User: Which surface of this bacterial thioredoxin-dependent peroxiredoxin does the minibinder cover?

Target: MEGKKAPTFTTIDQHGNQVSLADLQGKQVLLYFYPKDMTSGCTVEANGFEDLYDKFKKMNTEILAVSRDSQTSHQKFCEKEGLTFPILVDEDGSITETYGVWKEKSMYGKKYMGISRESFLIDESGVIIKHWDTVKPANHPQEVLDYLKELK

Starting binder: PSEEEREHFNMYYDDLEDFMYSLLEEDAGGSAQAEEFRRRFEAAQRRAQEAAEKDESVSEEIAELEAIAREALAYIQSNQ

In silico complex, binder last:
Amino acid sequence: MEGKKAPTFTTIDQHGNQVSLADLQGKQVLLYFYPKDMTSGCTVEANGFEDLYDKFKKMNTEILAVSRDSQTSHQKFCEKEGLTFPILVDEDGSITETYGVWKEKSMYGKKYMGISRESFLIDESGVIIKHWDTVKPANHPQEVLDYLKELK
Amino acid sequence: PSEEEREHFNMYYDDLEDFMYSLLEEDAGGSAQAEEFRRRFEAAQRRAQEAAEKDESVSEEIAELEAIAREALAYIQSNQ
């Protein structure tokens, strides 16, 4: 997907505010996908992005997170962890499917579908300039910030 | 443990949680047994979180989570 126009979407965040990717042209966007609210890896990743959020904003970069959890679940997650960046609702799965992160997984010989932890950096014109297809939650927020610093 | 070993454990824990919630969703409608697995799993998650907050090993808690997930899988497979 690198070098391609990021697929657009319009949805709501944890507060019910409308968020449209098209309205964010002029900013860089770090769009990241995570499997489920309140789980350990998702919490570590979200807290890491929150800890660095002021630095991302100073670099003209918005953070958007996506899972298939409900708005109510996102609200509880954000309240518990103190998260302030938008966490987007994708209950119908259209965003996660369009971005190709709804994937078959396997554990103990059982196959199941789930969200692959992946991130997309979208530039000011709406083009995907970096795709992380294998995210390690603890390292990733700093990894993205370091990448942004290398671009300037 | 090395930084790489800790990250490997964290990724396994993350995958285990994802798997467990997938199993619980497969048993939609919330059987009494599925709710018991959920309560046990979530209690173990809280203990793992508490240990991690104290910068302690979470190996025993991860093993407990794994045991619960394998038990839930066996239950679902025996009832299909």

Model: It covers the target's Lys36 to Ser40 stretch, the ridge from Met107 to Tyr112, and the area around Lys136, mainly using its first helix. Every structure and binding effect described here is computed, not measured.

User: What do the binder substitutions Leu16Ser, Phe19Leu, Ser22Met and Glu26Asp do?

Model: This trial scores far below the start. Binder Leu16 and Phe19 originally rest against target Tyr108, so shrinking them may remove useful nonpolar surface, but the variant has no reliable pose to confirm that.

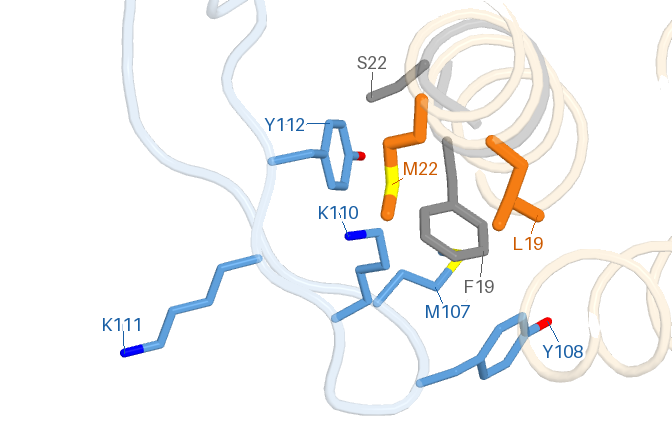
Phe19Leu and Ser22Met overlaid on the earlier pose, with old side chains gray, new ones orange, and target residues including Tyr108 and Tyr112 blue. Only one of the repeated predictions is pictured each time, with dashes for its possible hydrogen bonds; only those that persist from model to model count as bonds in the text.

User: What about Glu3Asp, Glu7Ser, Leu16Trp and Ser22Glu?

Model: They score far below the start. Binder Trp16 reaches target Met107 and hydrogen-bonds to Tyr108, while binder Tyr12 loses those same contacts, suggesting crowding. The short Ser7 also gives up target Lys136 and Asn139.

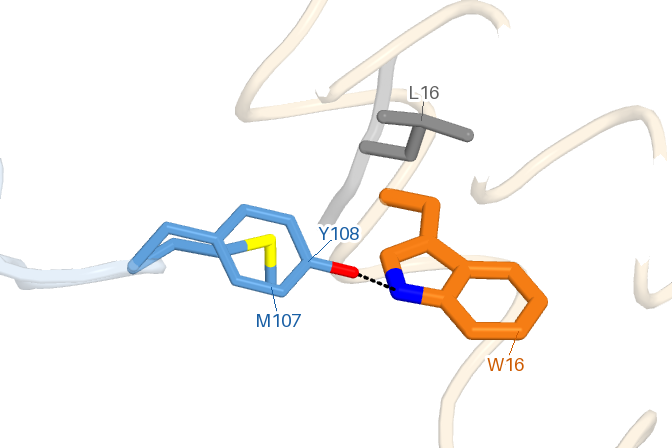
Leu16Trp beside target Met107 and Tyr108.

User: And Asp14Tyr with Ser22His?

Model: The pair scores above the start and becomes the best design so far. Binder position 14 trades a salt bridge with target Arg117 for packing against Ser40, Gly41 and Pro137, while position 22 stays against target Tyr112. A flat ring plausibly suits the surface those compact residues offer, though neither substitution is tested alone.

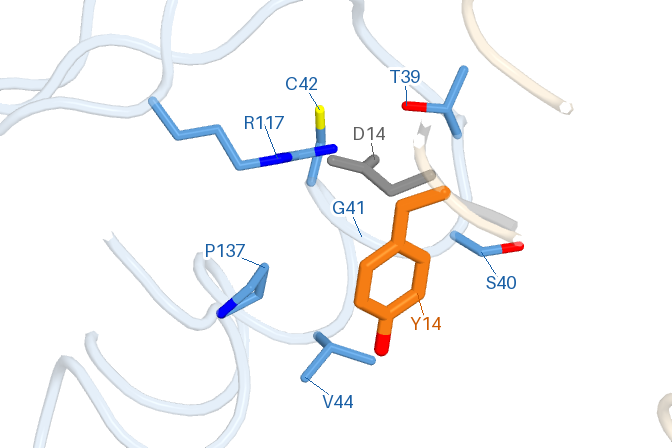
Asp14Tyr among target Ser40, Gly41, Arg117 and Pro137.

User: Building on that, how do Tyr13Asn, Phe19Met, His22Ile and Arg70Phe fare?

Model: Together they score far below the best design so far. Binder positions 19 and 70 both let go of target Tyr108, Asn13 lacks the hydrogen bond to target Ser40, and Ile22 contacts target Lys36 instead of Tyr112. Thinner coverage of the ridge may be the cost.

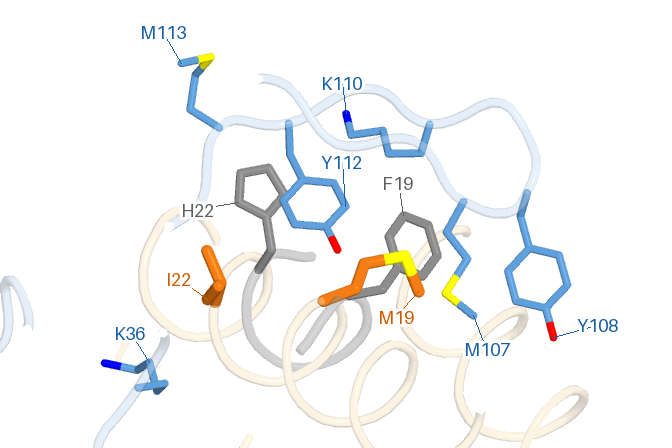
Phe19Met and His22Ile with target Lys36, Met107, Tyr108 and Tyr112.

User: What happens with Glu7Met, Tyr14Phe, Glu17Arg and Glu66Ser?

Model: The variant scores far below the best design so far and cannot be placed with confidence. Binder Glu7 normally pairs with target Lys136, and Glu17 hydrogen-bonds to the side chain and backbone of target Ser40. Acids often suit the start of a helix, where Ser40 lies, so arginine is probably a poor match.

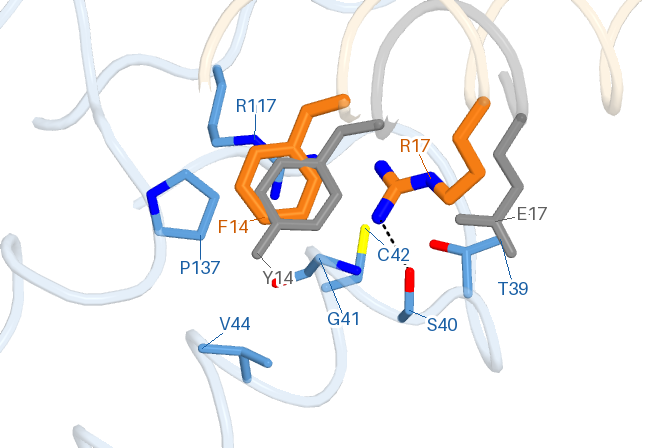
Tyr14Phe and Glu17Arg near target Thr39, Ser40 and Pro137.

User: How about Tyr12Arg, Tyr14His, Leu16Met and Phe19Leu?

Model: That set scores below the best design so far. Binder His14 and Leu19 keep their predecessors' partners and add hydrogen bonds, but positions 12 and 16 lose target Tyr108, which may outweigh the gains.

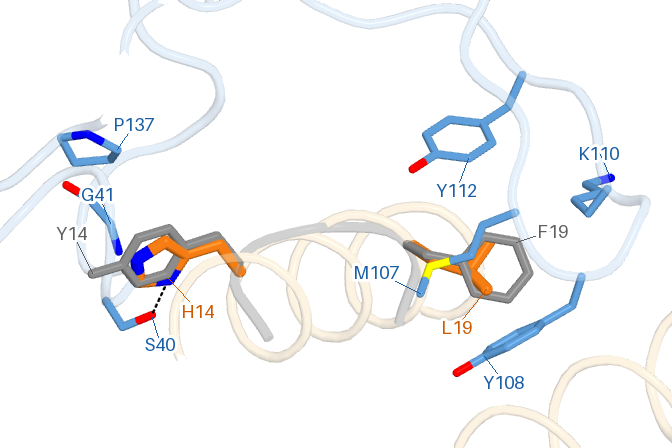
Phe19Leu and Tyr14His with target Ser40, Gly41, Tyr108 and Tyr112.

User: And Asp15Glu with Glu26Met?

Model: These score below the best design so far. Binder Glu15 still only grazes target Met107, and Met26 gains packing against target Lys110. Elsewhere, binder Tyr13 and Tyr21 lose packing with target Ser40 and Lys36 respectively, so the contacts give no clear cause.

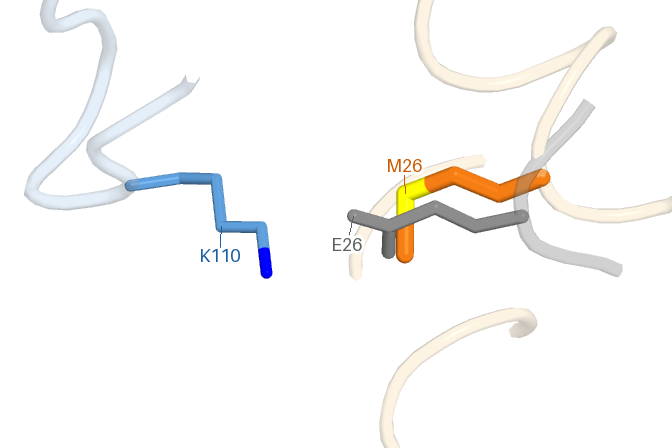
Glu26Met beside target Lys110.

User: What do Glu66Gln and Ala69Ser do in the third helix?

Model: The result scores below the best design so far. Binder Ser69 gains a hydrogen bond to target Tyr108, but binder Tyr12 loses its own and Gln66 hardly reaches the ring. The new bond seems to replace existing contacts rather than add to them.

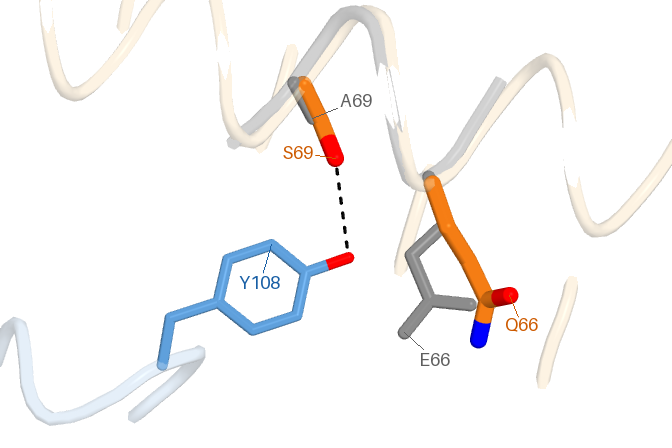
Glu66Gln and Ala69Ser around target Tyr108.

User: What about Glu7Ile and Ala69Gln?

Model: This trial scores far below the best design so far. Binder Gln69 takes over from Tyr12 in hydrogen-bonding to target Tyr108, while uncharged Ile7 forfeits the salt bridge to target Lys136. Either change could contribute.

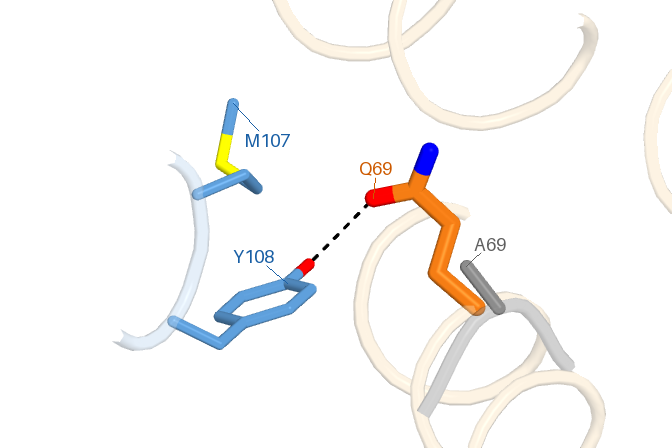
Ala69Gln near target Met107 and Tyr108.

User: And Asp15Glu with Glu25Leu?

Model: They score below the best design so far. Binder Glu15 remains marginal, and Leu25 lies against target Lys36 without the former salt bridge. That lysine may prefer an acidic partner, although Asp15Glu could share the blame.

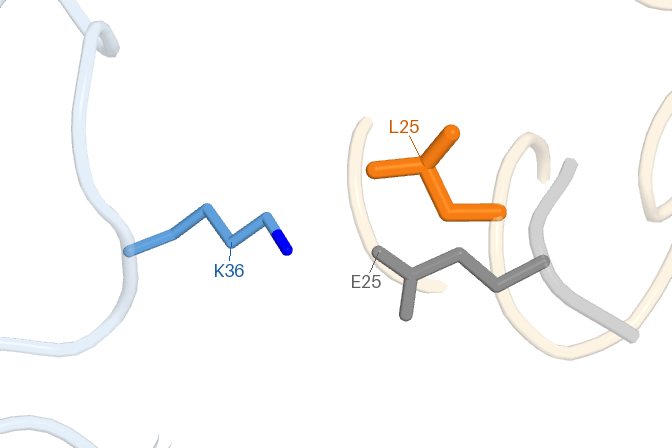
Glu25Leu beside target Lys36.

User: How do Tyr12Phe, Tyr13Leu, Glu25Asp and Glu26Lys compare?

Model: They score about level with the best design so far, which stays in place. Binder positions 12 and 13 lose their hydrogen bonds to target Tyr108 and Ser40, while Asp25 keeps the salt bridge to target Lys36. Those tyrosine bonds therefore look dispensable, and their loss alone is unlikely to explain earlier drops.

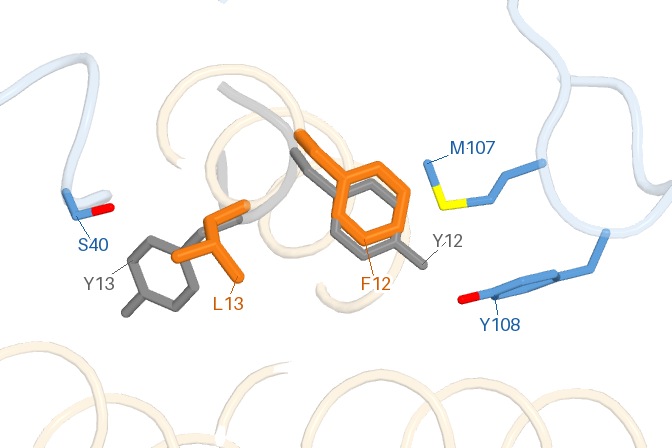
Tyr12Phe and Tyr13Leu with target Ser40, Met107 and Tyr108.

User: What comes of Tyr14Leu, Leu16Ala, Phe19Trp and Leu73Asp?

Model: The combination scores far below the best design so far. Binder Trp19 still spans the ridge, but Leu14 retains only target Pro137, Ala16 merely brushes target Met107 and Tyr108, and Asp73 scarcely meets target Lys110. Lost packing is a likely explanation.

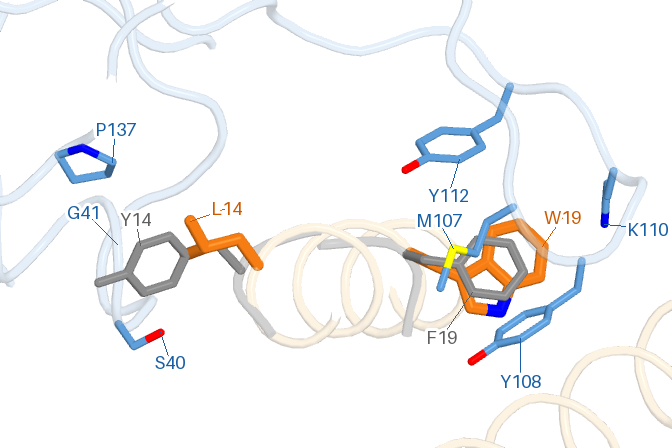
Phe19Trp and Tyr14Leu with target Ser40, Tyr108, Tyr112 and Pro137.

User: And Met11Glu, Phe37Leu, Gln45Glu and Ile62Leu?

Model: This variant scores roughly even with the best design so far and is not kept. Binder Glu11 holds on to target Lys136 but loses Pro137. The other positions have little or no target contact before or after, which fits the result.

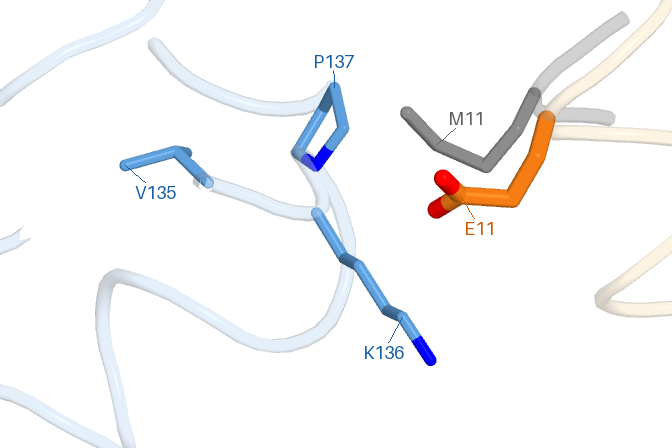
Met11Glu beside target Val135, Lys136 and Pro137.

User: What about Leu16Met, His22Glu, Ala69Phe and Leu73Asp?

Model: These score far below the best design so far. Binder Leu16, His22 and Leu73 ordinarily meet target Tyr108, Tyr112 and Lys110 respectively. Added charge and bulk may disturb that fit, but the new pose is too uncertain to tell.

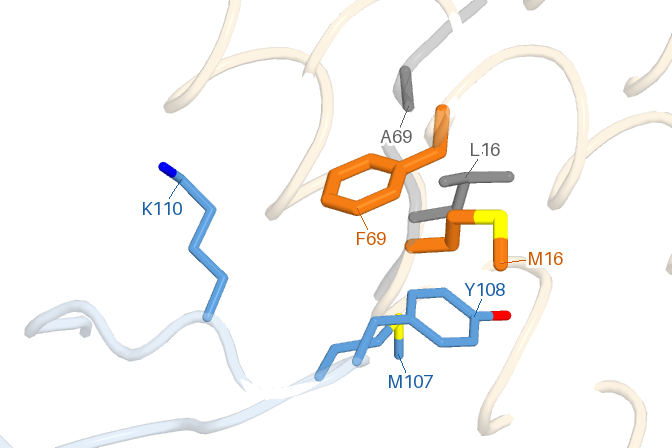
Leu16Met and Ala69Phe near target Met107, Tyr108 and Lys110.

User: How do Tyr12Met, Tyr14Gln, Phe19Ile and Glu25Trp fare?

Model: The trial scores far below the best design so far. Binder Met12 and Ile19 miss target Tyr108, Gln14 loses target Ser40, and Trp25 abandons the salt bridge to target Lys36. Losing both the original rings and the charge pair may add up.

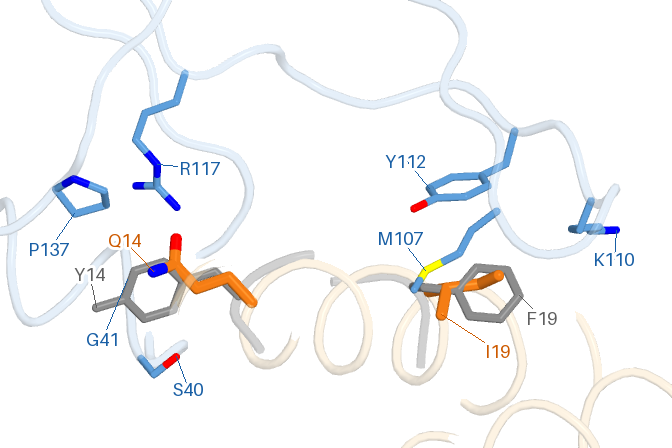
Phe19Ile and Tyr14Gln with target Gly41, Met107, Tyr112 and Pro137.

User: And Glu25Asp, Asp27Glu, Ala48Phe and Gln49Glu?

Model: This set scores above the best design so far and is carried forward. Binder Asp25 keeps its pairing with target Lys36, the longer Glu27 gains a salt bridge to target Lys110, and Glu49 hydrogen-bonds to target Ser40 from the second helix. Binder Phe48 makes no lasting target contact. The new polar links may help, though none is isolated.

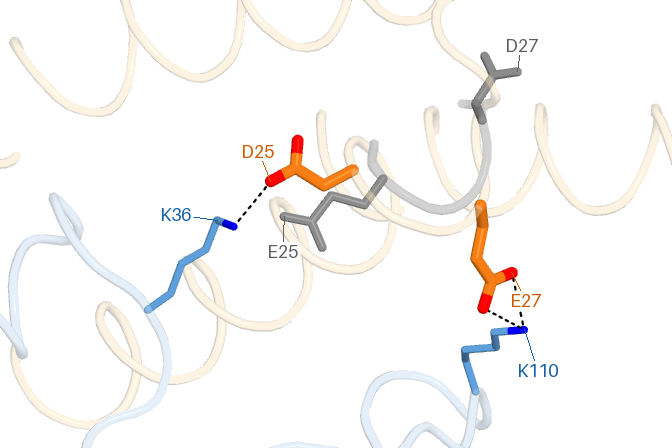
Glu25Asp and Asp27Glu with target Lys36 and Lys110.

User: From there, what do Phe19Ile, His22Trp, Glu49Asn and Leu73Gln do?

Model: They score far below the best design so far. Binder Phe19, His22 and Leu73 line the target's ridge, and Glu49 bonds to target Ser40, so replacing them may upset both patches. With no dependable pose, the new contacts are unknown.

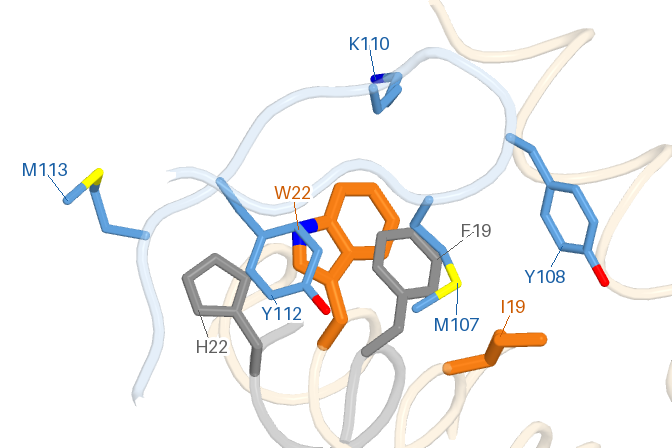
Phe19Ile and His22Trp near target Met107, Tyr108, Lys110 and Tyr112.

User: Which design is best overall?

Model: The one carrying Asp14Tyr, Ser22His, Glu25Asp, Asp27Glu, Ala48Phe and Gln49Glu. It scores far above the start, and its interface is confidently predicted.

Final binder: PSEEEREHFNMYYYDLEDFMYHLLDEEAGGSAQAEEFRRRFEAAQRRFEEAAEKDESVSEEIAELEAIAREALAYIQSNQ

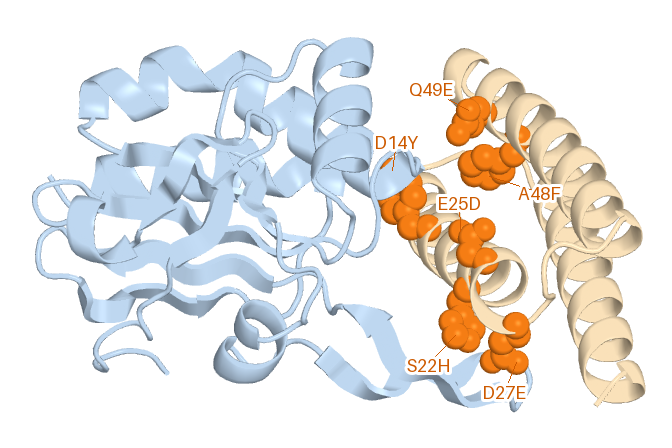
The whole final complex, with the target pale blue, the binder pale orange, and side chains that differ from the start as orange spheres.

User: What does this target want from a binder?

Model: The predictions favor aromatic packing flanked by acids, though grouped substitutions make each position's role an inference. Binder Tyr14 covers target Ser40, Gly41 and Pro137. Binder Phe19 spans the target's Met107 to Tyr112 ridge, supported by the binder's nonpolar Leu16 and Leu73 and the ring of His22.

Around that core, acids at binder positions 7, 25 and 27 pair with target Lys136, Lys36 and Lys110 respectively, and either aspartate or glutamate serves at 25. Binder Asp18 pairs with target Arg117, while binder Glu17 and Glu49 hydrogen-bond to target Ser40.

Binder positions 11 to 13 appear more forgiving. The predictions disfavor combinations that replace Tyr14, Leu16 or Phe19, remove the acid at 7, 17 or 25, or enlarge Ala69 beside target Tyr108, even when a new hydrogen bond appears.